# A nanobody on the acidic face of Group-specific protein

The surface that this nanobody covers on Group-specific protein is built mostly from loops and short helices, with exposed hydrophobic side chains set among many acidic ones.

Target sequence: MKLYFKDMEIGEIKDVFGDMPWMYGTIRLFENSKPFQKYFREMVDEDSIFDFESIDPEFLYEENWSIFDEDGQRYLEIDIPAIHMEDTTIAWRWR

Starting nanobody: EVQLVESGGGVVQPGGSLRLSCAASGFSIIDYTLYWYRQAAGIERELIASIRYDGKKAYVDSVKGRFTISRDNSENTMYLQMNSLRAEDTGLYYCTALRGSSLLPKSEDAPDYWGQGTLVTVSS

The two are predicted to dock like this:
């Protein structure tokens, strides 16, 4: 599976499994995701709190996030994913 | 019938505290992001805090460190703890709900549900 932010393919997802309502996998982030990586860390940091004035609002809209299912050859809508960069895991819910 | 009902507003002196509640009925908040808006007289409503279904929180800078948003899915209720209140915090406070994970609604998007508001007056 491939992770998209808007029209950008930003990563590859493998080892996918479900535990309703959540989906899980391992994520390999591509170089074009580097500007986003601060946001990914803050999203999953329990102690971090977002400040609306300091974050590009494009990251906060769920409509900007999707997964391309290579087996079904279609884009699937997701909620904003949780990306844990230290152990290279991703968790998401289907919309 | 879907409802969001705010309570806990009142009159308080500067430096004081209030706790607002927003009780939801007719739907479960479990799949919703919840928001607090406020509106002072004569100006546009402003988003001040949001809380996602997984507990991730966001605030505007003017309330960060003073206000704490929280939710209790088992009581189908959201809260706003307001500390160190200032005169500029005076206004009508609305709770809102939008299905999904967006921490910030788009400027053209309205939340799916709105409460009627609870009045907070901070006067010296």
């Amino acid at each position: 599976m491939k992770l998209y932010f808007k029209d950008m393919e930003i990563g590859e997802i493998k080892d996918v499994f479900g535990d309703m309502p959540w989906m899980y996998g391992t994520i390999r982030l591509f170089e074009n995701s580097k500007p986003f990586q601060k946001y990914f860390r803050e999203m999953v940091d329990e102690d971090s709190i977002f400040d609306f004035e300091s974050i590009d609002p494009e990251f906060l809209y769920e409509e900007n996030w999707s997964i391309f299912d290579e087996d079904g050859q279609r884009y699937l809508e997701i909620d904003i994913p949780a990306i844990h960069m230290e152990d290279t895991t991703i968790a998401w819910r289907w919309r | 019938e879907v409802q969001l009902v705010e309570s806990g507003g009142g009159v308080v002196q500067p430096g004081g505290s209030l706790r607002l509640s927003c009780a939801a009925s007719g739907f479960s908040i479990i799949d919703y992001t919840l928001y607090w808006y406020r509106q002072a007289a004569g100006i546009e409503r402003e988003l001040i805090a949001s809380i996602r279904y997984d507990g991730k929180k966001a605030y505007v800078d003017s309330v960060k460190g003073r206000f704490t948003i929280s939710r209790d899915n088992s009581e189908n209720t959201m809260y706003l703890q307001m500390n160190s209140l200032r005169a500029e915090d005076t206004g009508l406070y609305y709770c809102t709900a939008l299905r999904g994970s967006s921490l910030l609604p788009k400027s053209e998007d309205a939340p799916d549900y709105w409460g009627q508001g609870t009045l907070v007056t901070v006067s010296s």

Numbering runs sequentially along each chain and follows no antibody scheme. The nanobody's CDR2 pairs backbone to backbone with target Phe50 and Phe52, while CDR3 lies across target Leu60, Tyr61, Glu62, Asp79 and Ile80. All structures and binding outcomes here are computed, and none has been measured. Each candidate is made from the best design so far, the reference, and compared with it.

## CDR3 along the acidic patch

The first candidate carries Lys106Arg, replacing a lysine that rests against target Tyr61. Predicted affinity is essentially unchanged, and the starting design remains the reference. The arginine keeps that contact and adds a salt bridge to target Glu63 and a hydrogen bond to Asn64. Such polar bonds may barely repay the cost of displacing water.

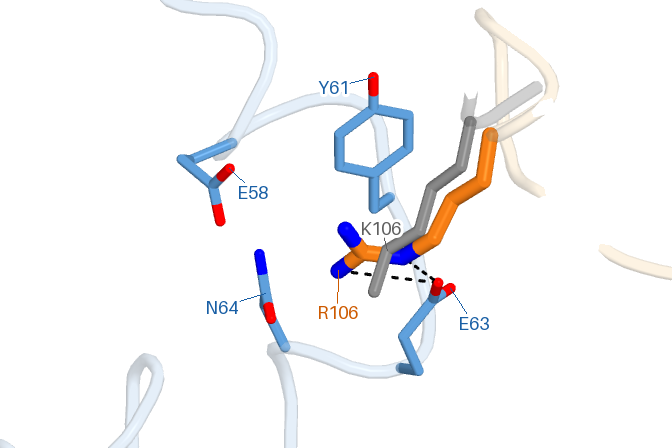
Lys106Arg beside target Glu58, Tyr61, Glu63 and Asn64, with the old side chain gray, the new one orange and target residues blue. Dashes in these pictures mark polar contacts in a single prediction; the text follows the consensus of the predictions, so the two can differ.

Ser101Asn alters a serine that hydrogen-bonds to target Glu62 and the Ile80 backbone while lying against Asp79 and Ile80. The mutation is predicted to boost binding and enters the reference. Asparagine keeps these contacts except the side-chain bond to Glu62, and nanobody Arg99 gains a salt bridge to target Asp79. That bridge or a snugger fit could account for the gain.

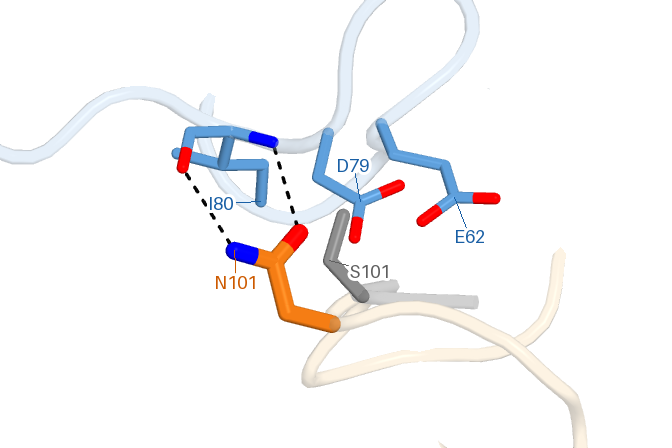
Ser101Asn with target Glu62, Asp79 and Ile80.

## The CDR2 strand and turn

Lys57Leu changes a residue whose only contact is a main-chain hydrogen bond with target Phe50. The candidate is level with the reference by the score and is set aside. Leucine adds packing on target Ile49, but the Arg99 bridge and some packing by nanobody Arg52 and Tyr53 disappear, perhaps cancelling the benefit.

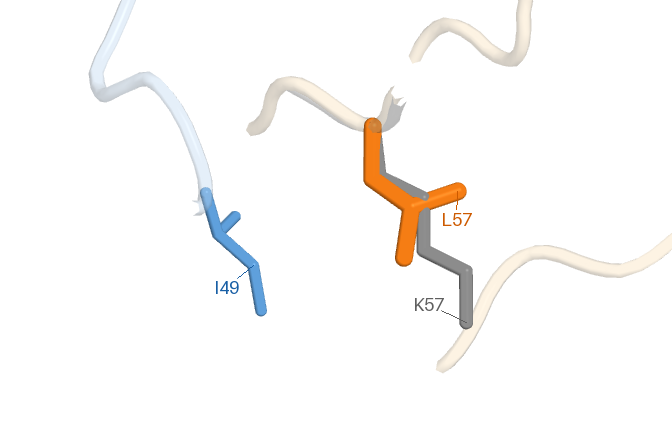
Lys57Leu beside target Ile49.

Tyr53Leu removes a ring that lies against target Trp22 and Arg93 and hydrogen-bonds to Asp79. Predicted affinity is far lower, so the tyrosine stays. No reliable complex emerges to inspect, but leucine has neither the flat face nor the hydroxyl that this site probably uses.

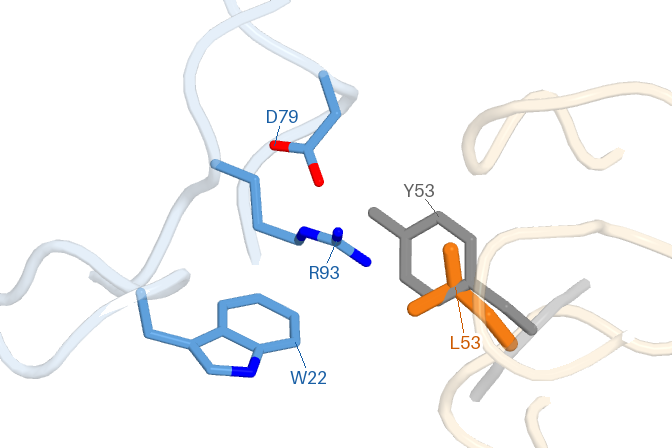
Tyr53Leu with target Trp22, Asp79 and Arg93.

## Around target Glu62 and Glu63

In CDR3, Gly100Pro replaces a glycine that only grazes target Glu62 and Asp79. This candidate is predicted to bind far worse and is dropped. It cannot be placed on the target with confidence, possibly because the loop needs the small size or backbone freedom of glycine.

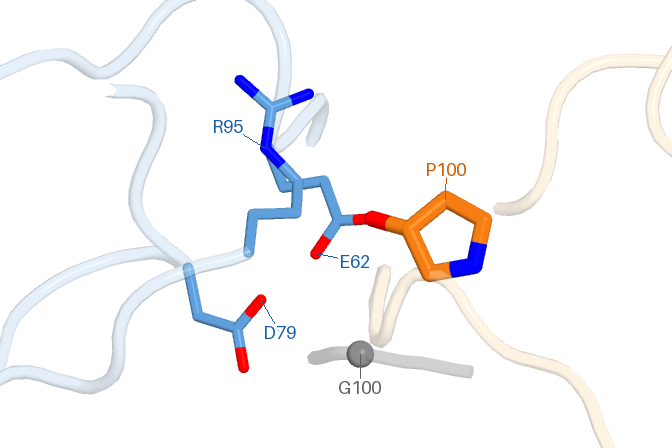
Gly100Pro near target Glu62, Asp79 and Arg95.

The next candidate combines Lys57Leu, Leu98Lys and Lys106Arg. In the reference, Lys57 pairs with the target Phe50 backbone, Leu98 has no consistent partner, and Lys106 touches target Tyr61. The combination is expected to enhance affinity, and all three mutations are carried forward. Lys98 bridges to target Glu62 and Glu63, Leu57 meets target Ile49, and Arg106 bonds to target Glu63 and Asn64, though the Arg99 bridge is lost. Added positive charge plausibly suits this patch, but Leu98Lys is never tested alone and may depend on its companions.

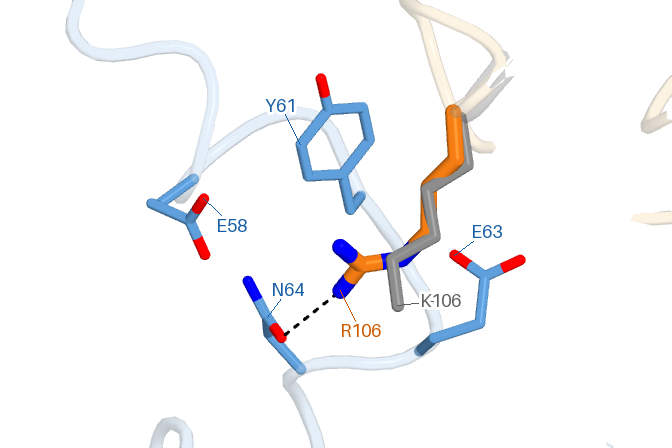
Lys106Arg in the combined candidate, with target Glu58, Tyr61, Glu63 and Asn64.

Asn101Ser restores the serine where asparagine contacts target Glu62, Asp79 and Ile80. The reversion is far inferior by the score, and asparagine is retained. Serine recovers its own bond to Glu62, yet nanobody Lys98 loses both salt bridges and nanobody Asp109 comes close to the like-charged target Glu63. This suggests that Asn101 helps position the surrounding loop.

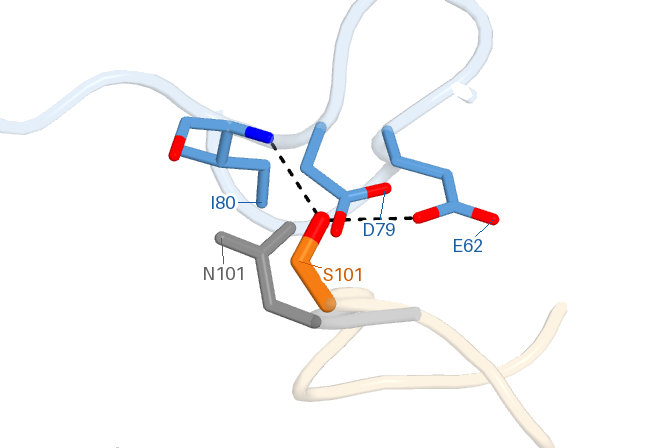
Asn101Ser with target Glu62, Asp79 and Ile80.

## The hydrophobic patch around target Leu60

Arg99His, Leu103Trp and Arg106Met come together. Arg99 only brushes target Glu62, Leu103 sits on target Phe50 and Leu60, and Arg106 engages target Tyr61, Glu63 and Asn64. The set is predicted to diminish binding greatly and is discarded. Histidine stays peripheral and tryptophan keeps the leucine's partners, but methionine holds only Tyr61, and CDR2 loses contacts with target Ile49 and Phe50. Crowding by the indole and the loss of positive charge could both contribute.

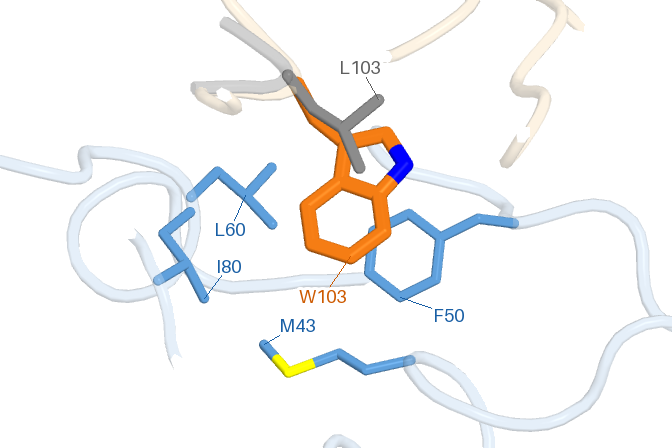
Leu103Trp among target Met43, Phe50, Leu60 and Ile80.

Leu104Tyr changes a leucine nestled among target Phe52, Pro57, Leu60 and Tyr61. Predicted affinity is lower, and the reference stands. Tyrosine touches the same residues, so the contacts do not explain the loss; a compact aliphatic side chain may simply fit better.

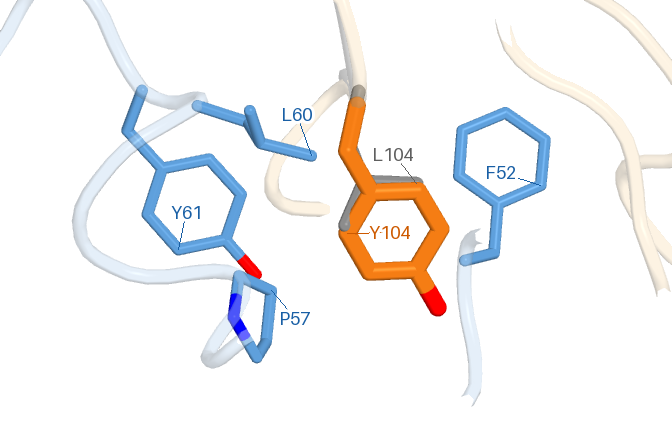
Leu104Tyr among target Phe52, Pro57, Leu60 and Tyr61.

## CDR2 and CDR3 near target Ile80

Asn101Val puts a branched hydrophobic residue where asparagine lies against target Asp79 and bonds to the Ile80 backbone. It is expected to reduce affinity sharply and is not kept. The model finds no convincing arrangement, perhaps because valine's side chain cannot make the hydrogen bond that serine and asparagine both offer.

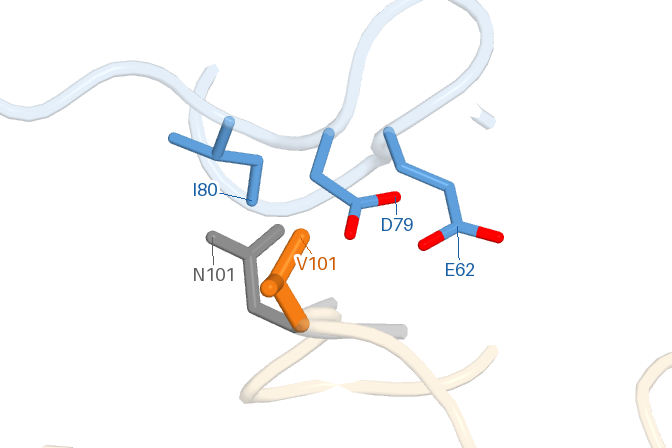
Asn101Val with target Glu62, Asp79 and Ile80.

Arg52Tyr exchanges a CDR2 arginine that leans on target Met43. By the score this candidate is far inferior, leaving the reference unchanged. Its docking is uncertain, and a rigid ring may not fit where a flexible chain can bend aside.

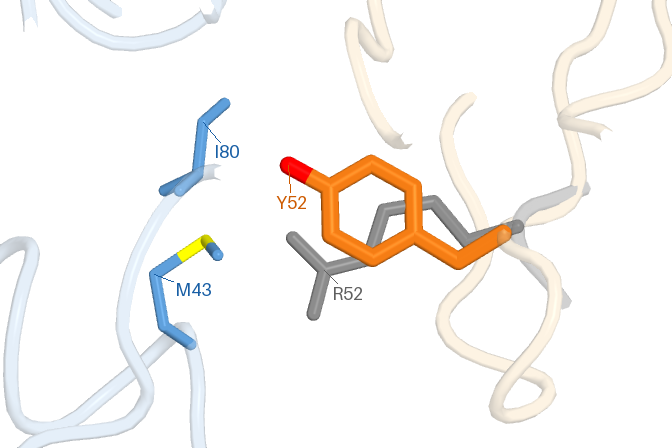
Arg52Tyr near target Met43 and Ile80.

Another candidate joins Tyr53Ile, Gly100Arg and Ser102Gly. Tyr53 contacts target Trp22, Asp79 and Arg93, Gly100 skirts target Glu62 and Asp79, and Ser102 hydrogen-bonds to Glu62. Predicted binding is much worse, and none of the mutations is adopted. With no dependable structure the blame cannot be divided, although positions 53 and 100 have each proved sensitive alone.

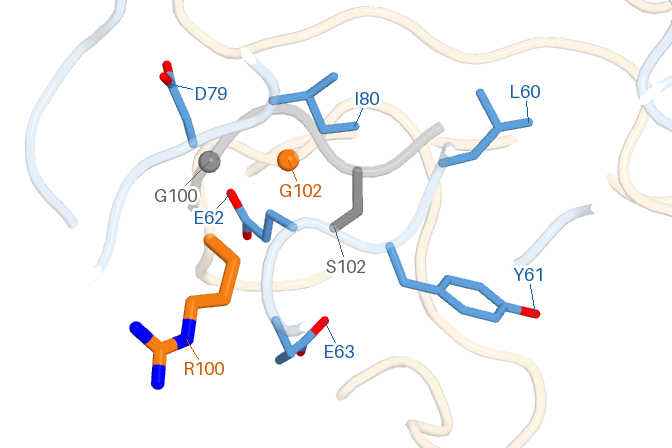
Ser102Gly and Gly100Arg with target Leu60, Tyr61, Glu62, Glu63, Asp79 and Ile80.

Asn101Tyr introduces an aromatic ring at the asparagine's site between target Glu62, Asp79 and Ile80. Predicted affinity falls steeply, so Asn101 remains. No trustworthy binding geometry appears. Taken with the serine and valine results, this points to a site for a small polar side chain, with asparagine the best fit tried.

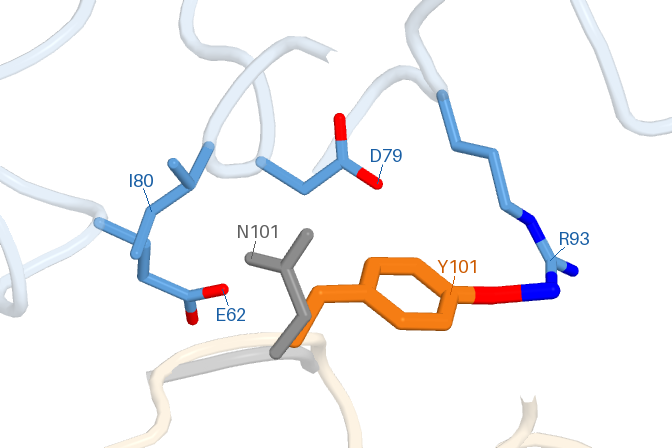
Asn101Tyr with target Glu62, Asp79, Ile80 and Arg93.

## The base of CDR3

Pro111Val replaces a proline that makes no lasting contact with the target. The candidate is predicted to bind better and becomes the reference. Valine makes no such contact either, so any effect is presumably indirect, perhaps through the way the loop settles without proline's constraint.

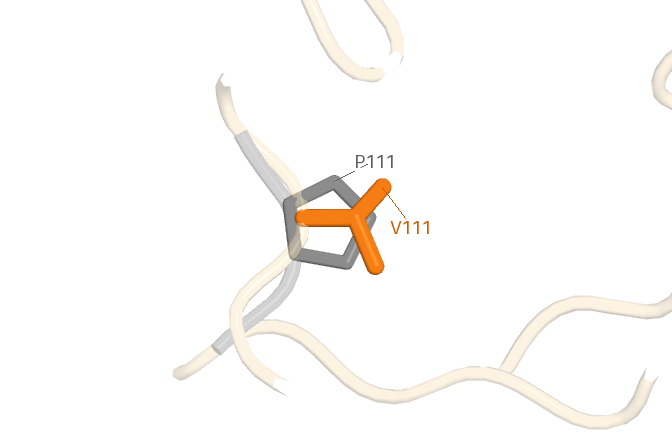
Pro111Val, with no target residue near enough to be drawn.

## Around target Met43 and Phe50

Ala58Gln, Leu103Ala and Arg106Phe are made together. Ala58 lies against target Phe50 and Phe52, and Leu103 against target Phe50 and Leu60. Arg106 now bridges to target Glu58 while contacting Tyr61 and Asn64. The trio is expected to reduce affinity greatly and is rejected. The complex is too uncertain to read, but crowding at 58, a cavity at 103 and lost charge at 106 are all plausible causes.

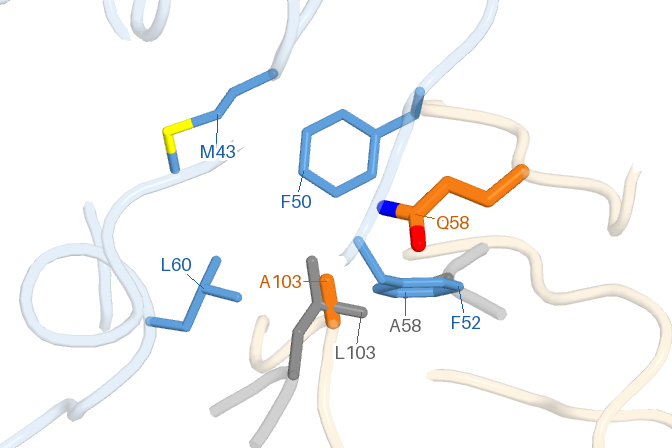
Leu103Ala and Ala58Gln with target Met43, Phe50, Phe52 and Leu60.

Next come Tyr53Asp, Lys56Phe and Lys98Arg. Tyr53 touches target Asp79 and Arg93, and Lys98 pairs with target Glu62 and Glu63. Lys56 crosses target Met43 and Phe50 to hydrogen-bond with the backbone of Glu42, Asp45 and Ser48. This candidate is far inferior by the score and goes no further. Arg98 keeps both bridges, and Asp53 pairs with target Arg93 as nanobody Asp31 loses that partner. Phe56 still packs but cannot bond to the backbone carbonyls. Losing those bonds, the tyrosine ring or both probably does the damage.

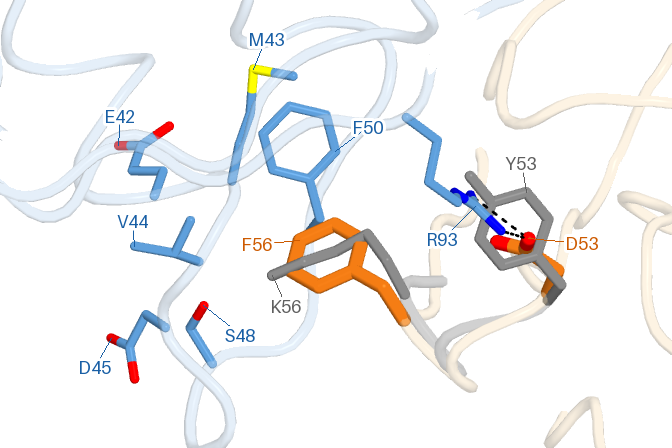
Lys56Phe and Tyr53Asp with target Glu42, Met43, Asp45, Ser48, Phe50 and Arg93.

Arg52Asn shortens the side chain resting on target Met43. It is predicted to boost binding and joins the reference. Asparagine hardly reaches Met43, but nanobody Tyr53 gains packing on target Asp79, and nanobody Ser102 gains hydrogen bonds to target Leu60 and Glu62. Lys98 loses its bridge to target Glu63, and Leu103 its backbone bond to target Leu60. A smaller residue may let its neighbors settle closer, which would also fit the result with tyrosine.

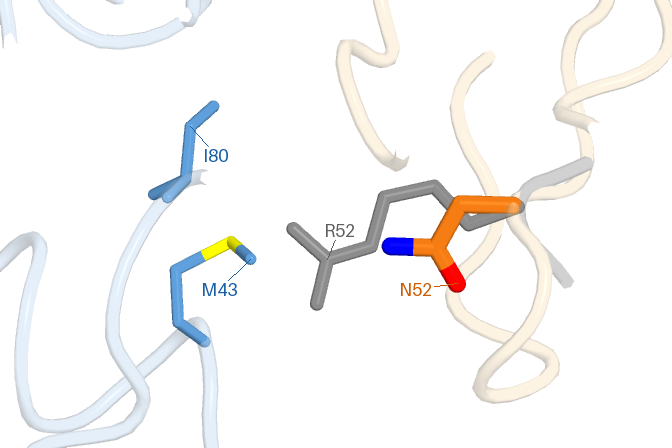
Arg52Asn near target Met43 and Ile80.

## CDR3 beside target Asp79

Gly100Tyr adds a large ring where glycine just skims target Glu62 and Asp79. Predicted affinity is much lower, and glycine is kept. Tyrosine packs against both residues and target Arg95, but neighboring Asn101 loses its hydrogen bonds to target Glu62 and Ile80. As with proline, replacing glycine seems to disturb the loop, and the new contacts do not compensate.

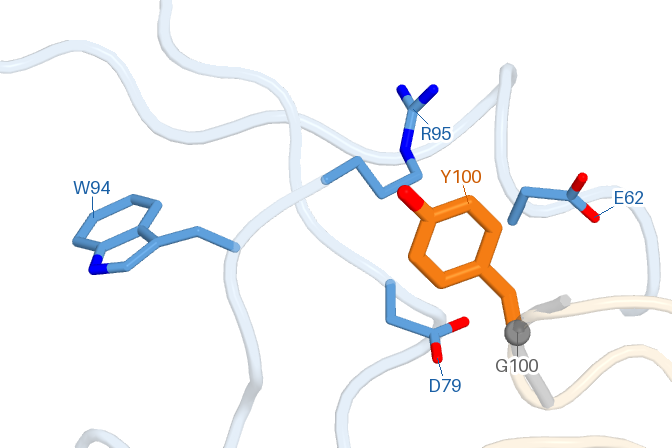
Gly100Tyr with target Glu62, Asp79, Trp94 and Arg95.

## The whole interface

The best design carries Arg52Asn, Lys57Leu, Leu98Lys, Ser101Asn, Lys106Arg and Pro111Val. It is predicted to bind far better than the starting nanobody, and its interface is modelled with confidence.

Final nanobody: EVQLVESGGGVVQPGGSLRLSCAASGFSIIDYTLYWYRQAAGIERELIASINYDGKLAYVDSVKGRFTISRDNSENTMYLQMNSLRAEDTGLYYCTAKRGNSLLPRSEDAVDYWGQGTLVTVSS

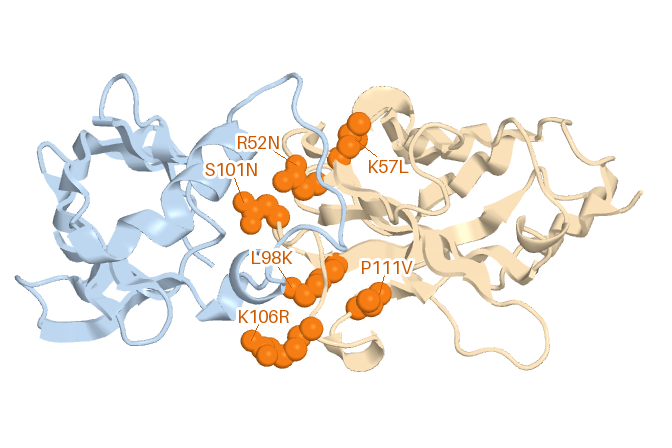
The final complex, with the target pale blue, the nanobody pale orange and side chains that differ from the start as orange spheres.

The predictions favor a binder whose residues 57 to 59 run along the backbone of target Phe50 and Phe52, with leucines at 103 and 104 covering the adjacent hydrophobic patch. They favor tyrosine at 53 for packing and hydrogen bonding, and asparagine at 101 to reach the target Ile80 backbone. Every reference also keeps Lys56 among the target's backbone carbonyls and Ser102 at target Glu62, though neither is tested alone. Positive side chains at 98 and 106 appear to suit the target's glutamates, with the gain seen only in combination with Leu57.

Positions with little direct contact matter too: the predictions prefer glycine at 100, a compact asparagine at 52 and valine over proline at 111. They disfavor aromatic bulk at 52, 100, 101 and 104, proline at 100, and aliphatic replacements for the hydrogen-bonding side chains at 53 and 101.